User: The target is a DinB-like domain-containing protein from Paenibacillus.

Target sequence: MRETFVFETLGKHRSRLLKLVEECSINKRSIVPEHFNNNLHWQIGHVLVMTEQLIFGLINQNSALPVHYSKFFRSGTRPTDWEEDAPDWDLLVIQLKEQPDRIQERFQNKLEMPVKENFLKAECTEEVIISSVLHEVNHIGNISTMLKLLHV

Starting minibinder: MELTSQEKYEAAKRRLVEKVREAVESGLAKTSSRWTDEEVESLFDQAAMFYDPDDADELEALIDEVRDYLLQ

Folding the sequences together gives this model.
Amino acid sequence: MRETFVFETLGKHRSRLLKLVEECSINKRSIVPEHFNNNLHWQIGHVLVMTEQLIFGLINQNSALPVHYSKFFRSGTRPTDWEEDAPDWDLLVIQLKEQPDRIQERFQNKLEMPVKENFLKAECTEEVIISSVLHEVNHIGNISTMLKLLHV
Amino acid sequence: MELTSQEKYEAAKRRLVEKVREAVESGLAKTSSRWTDEEVESLFDQAAMFYDPDDADELEALIDEVRDYLLQ
């Protein structure tokens, strides 16, 4: 797969996510819509944290995110179980904007590099990044649906 | 009192760790016992990205798939 296509695809989907985030009014961020177990605040934090853990964690690189983000946003968490204030929405948005460039800067010209043994059976950095983009696209669908449910 | 979603997820992760330990101790594992509990938990969290952990059937499928990967 062409390297430029990989990074452009990551950037394009992140840009779509960020446009949806701009549509979300402050008072809707914490609402758990019908048929969901989480909210928009969790969704954007989950994309940020899981993208970071998958891409940087699998390649044995240091994360730039605070260690405590994981207890709020990792798989299996939900906002109704949070026992303290979650990381701020505006900070998460800044970190979401920065993350694609951090990924490209780190892995440009390195997409063929092998990765650690992993559940995804990804054999190189490119496959990890594509898997992360597919995960993000799923959550963009959730975010879009939540915004429609809350559009009353 | 019913377990929260997070408590169910953490319980599933502990069950996986126990299943892997038991398989290694009983000599049924084909892989070495090089997986630490922390590595098993990390692989569970990684795989969970592609499941709905709030669905009990998917959570059981997640346990089974990660166990099979680790014991191959």
């Amino acid at each position: 797969m062409r390297e430029t296509f990989v990074f452009e695809t990551l950037g394009k989907h992140r840009s779509r996510l960020l446009k949806l985030v701009e549509e979300c009014s402050i008072n809707k961020r914490s609402i758990v819509p019908e048929h969901f177990n989480n909210n928009l605040h969790w969704q954007i934090g989950h994309v940020l944290v899981m993208t970071e853990q998958l891409i940087f964690g699998l390649i044995n690189q240091n994360s730039a995110l605070p260690v405590h983000y994981s207890k709020f946003f990792r798989s299996g968490t939900r906002p109704t179980d949070w026992e303290e204030d979650a990381p701020d929405w505006d900070l998460l948005v800044i970190q979401l904007k920065e993350q694609p460039d951090r990924i490209q800067e780190r892995f440009q010209n390195k997409l063929e590099m092998p990765v650690k043994e992993n559940f995804l059976k990804a054999e190189c950095t490119e496959e990890v990044i594509i898997s992360s983009v597919l995960h993000e696209v799923n959550h963009i669908g959730n975010i879009s649906t939540m915004l429609k449910l809350l559009h009353v | 009192m019913e377990l929260t979603s997070q408590e169910k997820y953490e319980a599933a992760k502990r069950r996986l760790v126990e299943k892997v330990r038991e398989a290694v101790e009983s000599g049924l594992a084909k892989t070495s016992s090089r997986w630490t509990d922390e590595e098993v938990e990390s692989l569970f969290d990684q795989a969970a990205m592609f499941y709905d952990p709030d669905d009990a059937d998917e959570l059981e499928a997640l346990i089974d798939e990660v166990r099979d990967y680790l014991l191959q």

Advisor: No binder here has been made or tested, so all structures and outcomes are predictions.

User: Classify the effect of binder mutations S5E+L43P on binding as increased, decreased, or unchanged.

Advisor: Ser5 is in helix 1 and Leu43 in helix 3, with contacts unknown because the starting template has no reliable placement. Predicted binding is decreased. The variant's placement is also uncertain, though proline may disrupt helix 3.

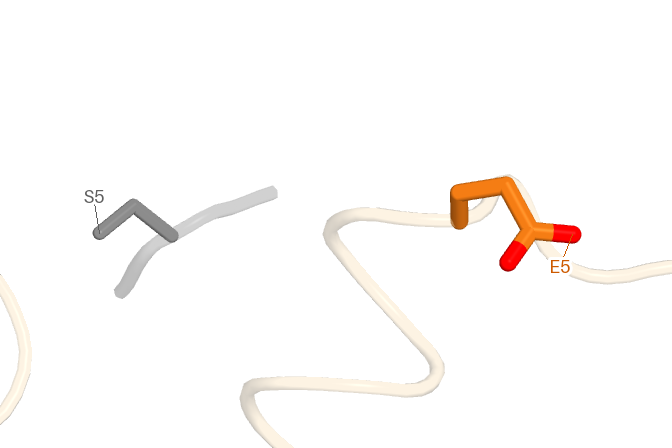
S5E, with the old binder overlaid on the new pose and no target residue near enough to draw; close-ups show old side chains gray, new ones orange and target residues blue. Only one of the repeated predictions is pictured each time, with dashes for its possible hydrogen bonds; only those that persist from model to model count as bonds in the text.

User: Does T4Y+Y9L+F50V improve complementarity at the interface?

Advisor: These sit in the binder's opening loop, helix 1 and helix 3, with no established contacts. No, predicted binding is about unchanged. Leu9 meets target Gly76, Val50 grazes target Leu120 and Tyr4 finds no lasting partner, perhaps too little to help.

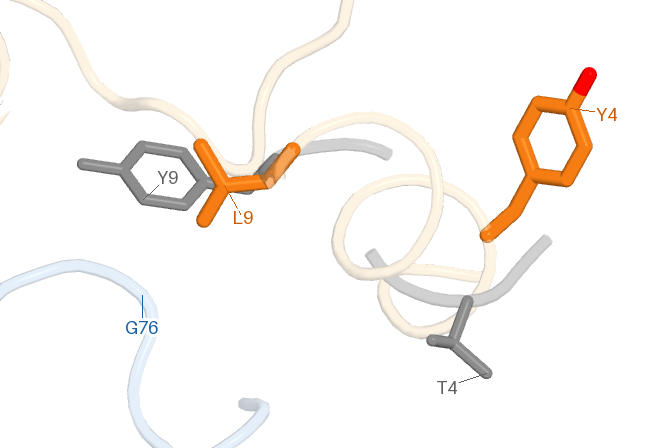
Y9L and T4Y with target Gly76, the old binder overlaid on the new pose.

User: Does the M49Q+D54N design hold onto the target as well as the template?

Advisor: Binder Met49 in helix 3 and Asp54 in the following loop have no known partners. No, it is predicted to hold on less well. Its position stays unresolved, so contacts offer no explanation.

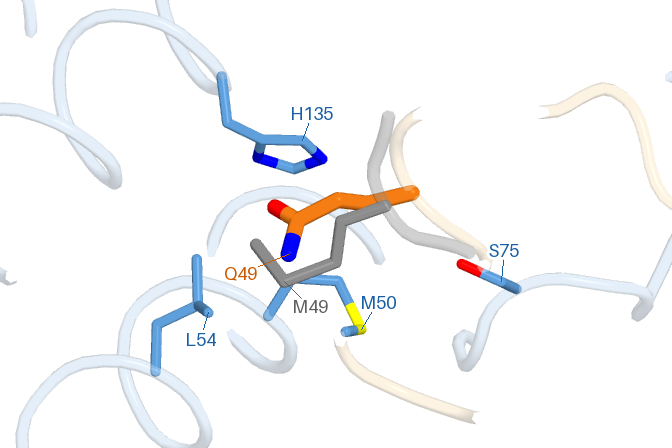
M49Q with target Met50, Leu54, Ser75 and His135.

User: How would you classify the effect of S42E+F50L?

Advisor: Binder Ser42 and Phe50 lie in helix 3, their contacts undefined. Predicted binding is greatly increased, and this becomes the template. Glu42 forms a salt bridge with target Lys116, while Leu50 nestles against target Phe119 and Leu120. Charge pairing and hydrophobic fit plausibly anchor the helix, though neither mutation is isolated.

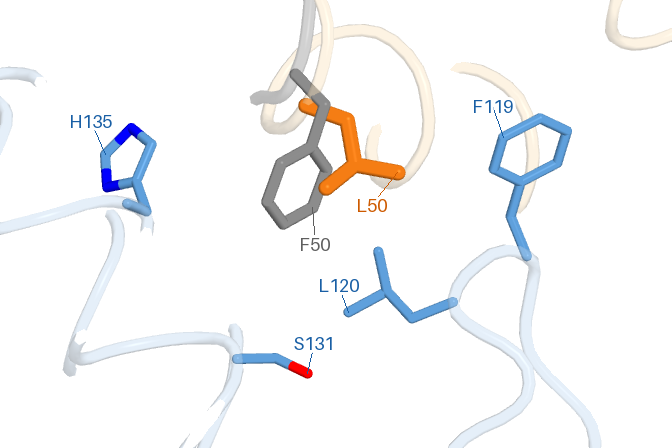
F50L with target Phe119, Leu120, Ser131 and His135.

User: Does Y9L+Q46E improve complementarity?

Advisor: Binder Tyr9 rests on target Ser75 and Gly76; Gln46, in helix 3, touches target Asn118 and hydrogen-bonds to the backbone of target Phe119. No, predicted binding worsens sharply. The binder no longer docks reliably, possibly because leucine lacks the flat ring and glutamate cannot donate a hydrogen bond as glutamine can.

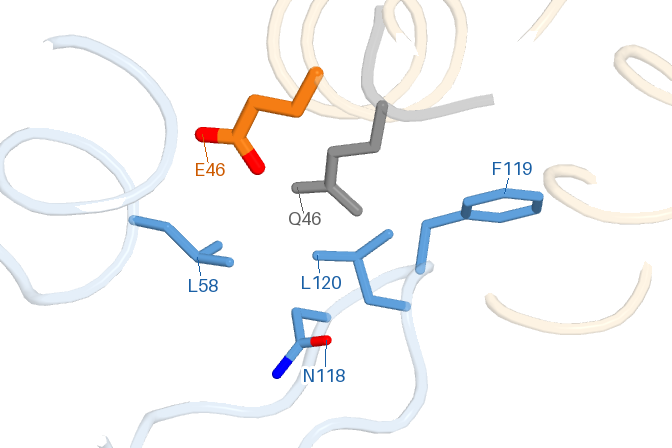
Q46E with target Leu58, Asn118, Phe119 and Leu120.

User: Does Q46K+M49W hold on as well as the template?

Advisor: Binder Gln46 engages target Asn118 and Phe119, and binder Met49 lies against target Met50, Leu54 and His135. No, its predicted hold is far weaker. No dependable arrangement emerges; lysine may be a poor substitute for the amide, or tryptophan too bulky.

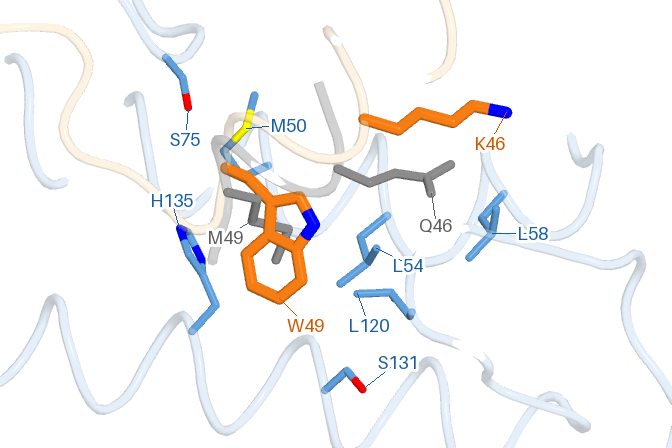
M49W and Q46K with target Met50, Leu54, Leu120 and His135 among the residues drawn.

User: Classify the effect of T4K+A47M.

Advisor: Binder Thr4 touches target Asp81, and Ala47 in helix 3 touches target Phe119. Predicted binding is greatly decreased. Met47 keeps its partner, Lys4 has none, and the binder shifts. Its Ser5 loses target Gly76, Arg78 and Asp81, while new contacts include a salt bridge from binder Asp45 to target Arg74. The longer methionine may push the binder out of register.

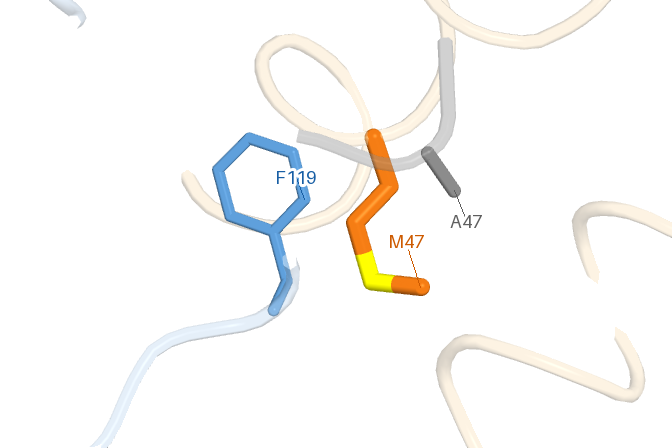
A47M with target Phe119.

User: Does Y9F+V66A improve the fit?

Advisor: Binder Tyr9 covers target Ser75 and Gly76, and Val66 in helix 4 meets target Phe119. No, modelled binding worsens greatly. Docking becomes uncertain, suggesting that the tyrosine hydroxyl, valine's bulk or both matter.

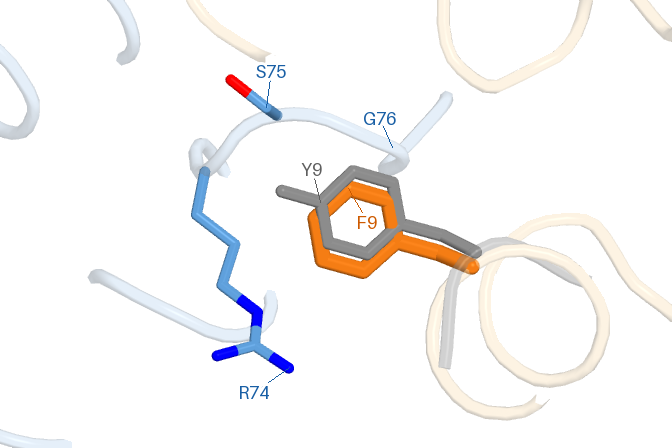
Y9F overlaid on the earlier pose, with target Arg74, Ser75 and Gly76.

User: Does A47K+E65P keep the template's hold?

Advisor: Binder Ala47 sits against target Phe119, which Glu65 in helix 4 only brushes. No, it is expected to hold on far less well. It has no clear placement, perhaps because lysine brings charge against the ring and proline distorts helix 4.

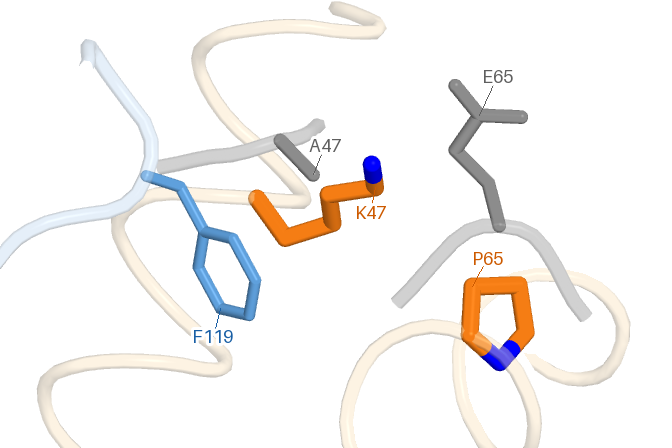
A47K and E65P with target Phe119.

User: Is binding increased, decreased, or unchanged with S5D+E42Y+M49Y?

Advisor: Binder Ser5 hydrogen-bonds with target Gly76 and Asp81 and touches target Arg78. Binder Glu42 pairs with target Lys116, and binder Met49 meets target Met50, Leu54 and His135. Predicted binding is greatly decreased. With no trustworthy pose, possible causes include aspartate repelling target Asp81, the missing salt bridge and a buried tyrosine hydroxyl.

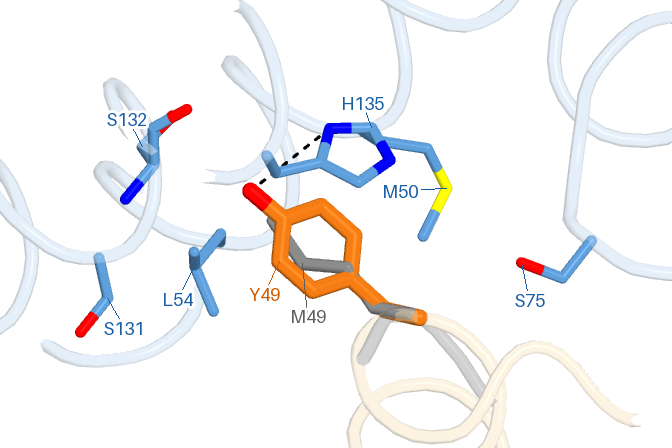
M49Y with target Met50, Leu54, Ser75, Ser131, Ser132 and His135.

User: Does Q6T+M49F improve complementarity?

Advisor: Gln6, in binder helix 1, hydrogen-bonds to the backbones of target Gly76 and Thr77; binder Met49 occupies the patch around target Leu54. No, predicted binding is essentially unchanged, so the template stays. Thr6 keeps only the Gly76 bond, Phe49 additionally reaches target Leu120 and Ser131, and binder Tyr69 leaves target Lys121. Gains and losses may cancel.

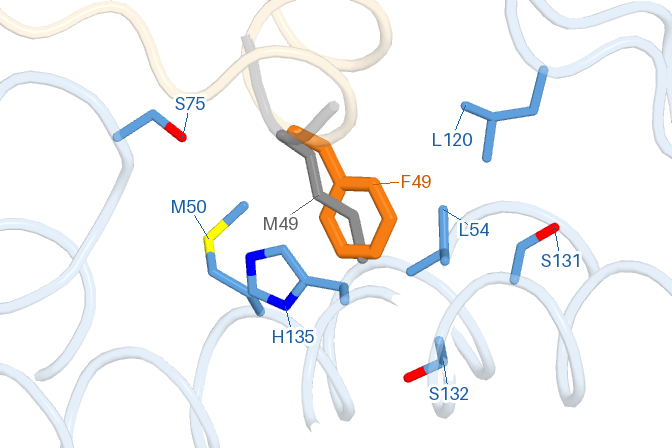
M49F with target residues including Met50, Leu54, Leu120, Ser131 and His135.

User: Does T4P+K13R+E65I hold on as well as before?

Advisor: Binder Thr4 meets target Asp81, Lys13 in helix 1 has no regular partner, and Glu65 grazes target Phe119. No, the computed hold is much weaker. Ile65 settles against that ring, but Pro4 hardly reaches target Asp81 and Arg13 approaches target Arg74. Binder Gln6 and Asp54 lose hydrogen bonds to the target's Gly76–Arg78 loop. Charge repulsion and proline's rigidity may unsettle this region.

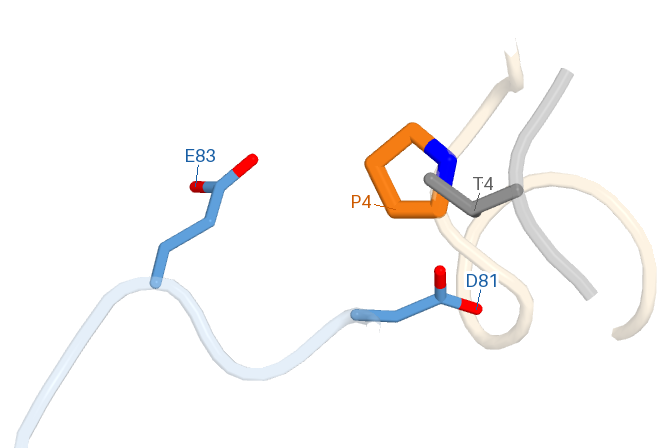
T4P with target Asp81 and Glu83.

User: Classify the effect of E42L+L50F.

Advisor: Binder Glu42 pairs with target Lys116, and binder Leu50 contacts target Phe119 and Leu120. Predicted binding is decreased. Leu42 finds no partner and Phe50 keeps only target Leu120, so the lost charge pair and ring contact could both contribute.

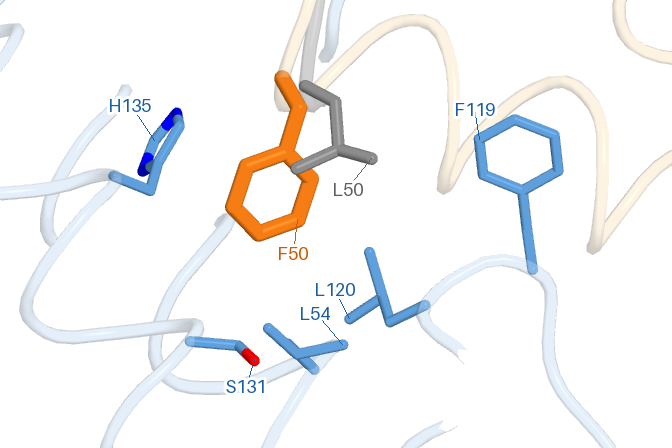
L50F with target Leu54, Phe119, Leu120, Ser131 and His135.

User: Does Q6S+Y69F+L71M improve the interface?

Advisor: Binder Gln6 bonds to target Gly76 and Thr77. In helix 4, Tyr69 hydrogen-bonds to target Glu117 and Asn118 and lies against target Phe119 and Lys121, while Leu71 has no stable contact. Yes, predicted binding improves, making this the template. Ser6 keeps the backbone bond to target Gly76, Phe69 rests on target Asn118, Phe119 and Lys121, and Met71 stays unengaged. The tyrosine hydroxyl seems dispensable, but the contacts do not explain the gain.

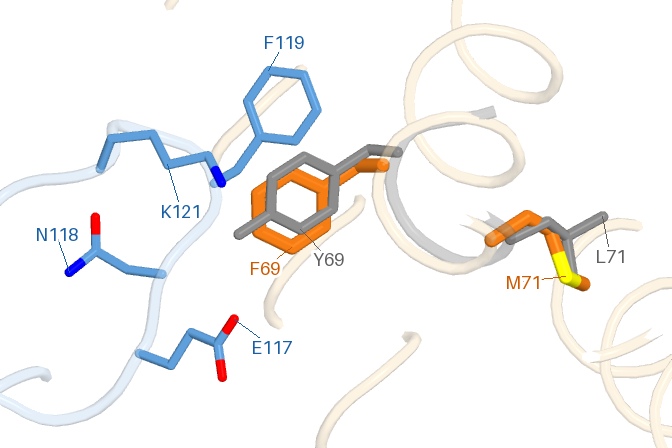
Y69F and L71M with target Glu117, Asn118, Phe119 and Lys121.

User: Does S5A+M49F+E65D hold on as well as this template?

Advisor: Binder Ser5 hydrogen-bonds with target Gly76, Arg78 and Asp81, Met49 covers the patch around target Leu54, and Glu65 skims target Phe119. No, it is predicted to hold on far less well. Phe49 and Asp65 keep similar contacts, but Ala5 loses the first two bonds. Binder Asp54 also loses hydrogen bonds, and binder Tyr51 leaves target Phe119. Since M49F is tolerated alongside Q6T, the missing serine hydroxyl is a plausible cause.

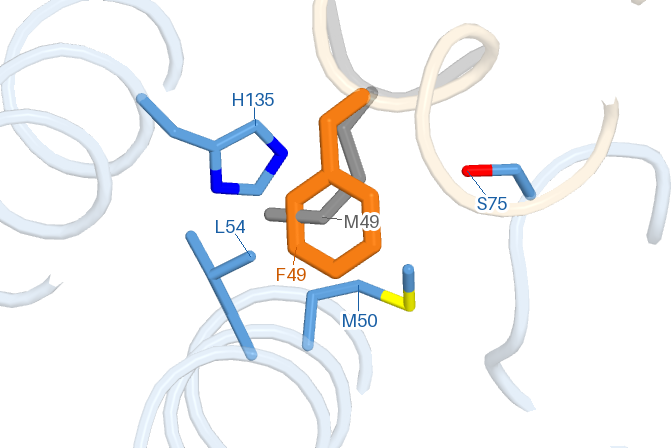
M49F with target Met50, Leu54, Ser75 and His135.

User: How would you classify S5K+V66W?

Advisor: Binder Ser5 bonds into the loop around target Arg78, and binder Val66 abuts target Phe119. Expected binding is greatly decreased. The binder cannot be placed reliably; either replacement may be too large for its space.

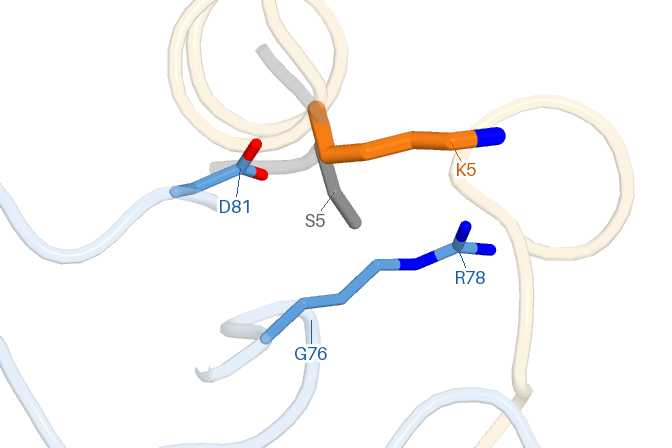
S5K with target Gly76, Arg78 and Asp81.

User: Does T4D+F69L improve complementarity?

Advisor: Binder Thr4 touches target Asp81, and binder Phe69 spans target Asn118, Phe119 and Lys121. No, predicted binding worsens greatly. No convincing pose remains. Asp4 may repel target Asp81, and leucine may cover less surface than the ring.

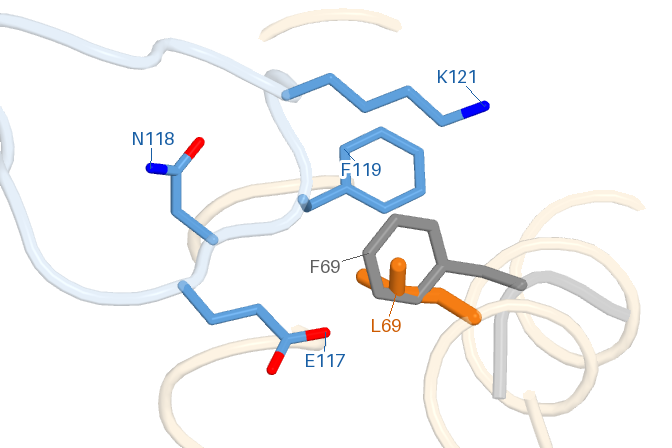
F69L with target Glu117, Asn118, Phe119 and Lys121.

User: Does Y51W+Q72M still hold on as well?

Advisor: Tyr51, in binder helix 3, leans on target Phe119, and the terminal Gln72 just reaches target Lys121. No, its modelled hold is weaker. Trp51 only skims the ring and Met72 makes no lasting contact, so the larger aromatic may fit poorly.

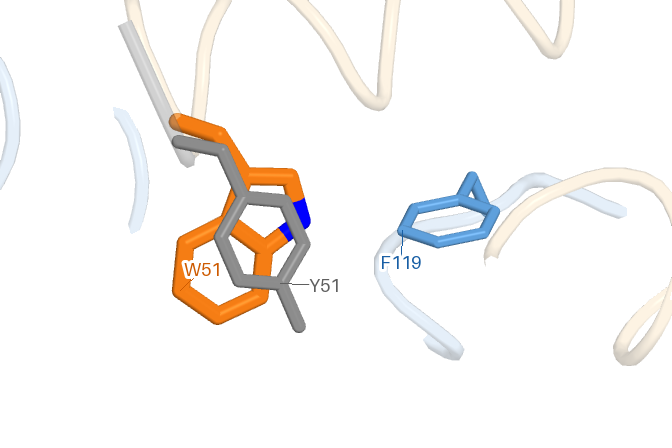
Y51W with target Phe119.

User: Classify the effect of A29S+L59D.

Advisor: Neither binder Ala29, in a loop, nor Leu59, in helix 4, consistently touches the target. Predicted binding is increased, and this becomes the template. The replacements also stay unengaged, suggesting an indirect effect. Binder Asp54, Glu65 and Gln72 gain interactions with target Asn37, Phe119 and Lys121, respectively. Binder Leu50 loses target Leu120, and Asp54 its salt bridge to target Arg78.

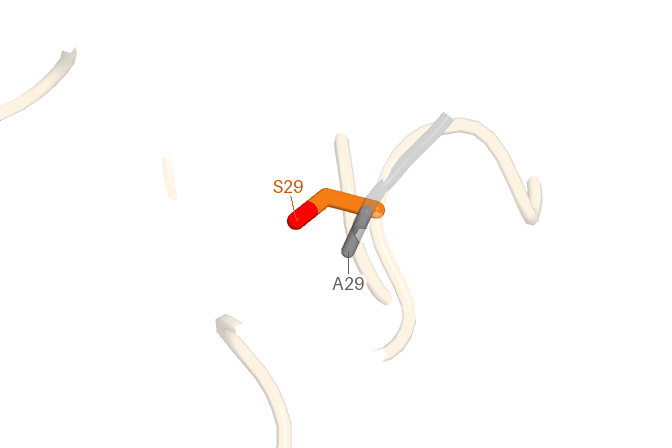
A29S, with no target residue near enough to draw.

User: Which design is best overall, and what does this target want?

Advisor: The best carries Q6S+A29S+S42E+F50L+L59D+Y69F+L71M. It has a confidently modelled interface and is predicted to bind far better than the start.

Final sequence: MELTSSEKYEAAKRRLVEKVREAVESGLSKTSSRWTDEEVEELFDQAAMLYDPDDADEDEALIDEVRDFLMQ

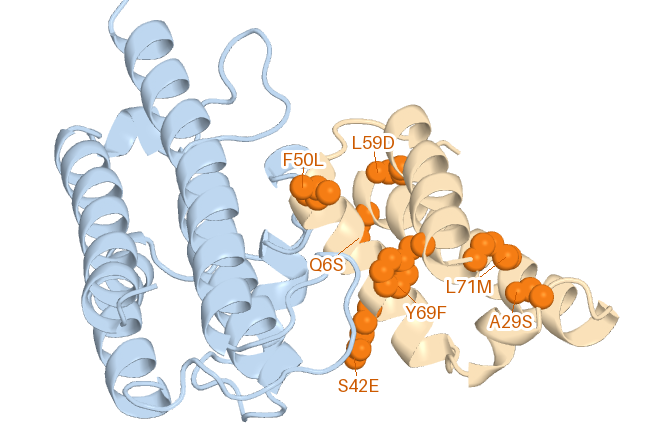
The final complex, with the target pale blue, the binder pale orange and side chains that differ from the start as orange spheres.

The predictions favor surrounding target Phe119 with snug hydrophobic side chains: binder Leu43, a small Ala47, Leu50, Val66 and the rings of Tyr51 and Phe69. Alongside, they favor acidic Glu42 opposite target Lys116 and the Gln46 amide against the target backbone. Binder Met49 suits target Met50, Leu54 and His135, with phenylalanine tolerated in one design.

At the target's Arg74–Asp81 loop, they favor small polar binder residues, Thr4, Ser5 and Ser6, supported by Tyr9 and a salt bridge from Glu10 to target Arg74. Binder Asp54 adds hydrogen bonds to target Asn37 and Arg78.

They disfavor helix prolines, like charges near target Arg74 or Asp81, bulky replacements at binder positions 5, 47, 51 and 66, and removal of the Ser5 hydroxyl. Because every design combines mutations, these single-position preferences remain inferences.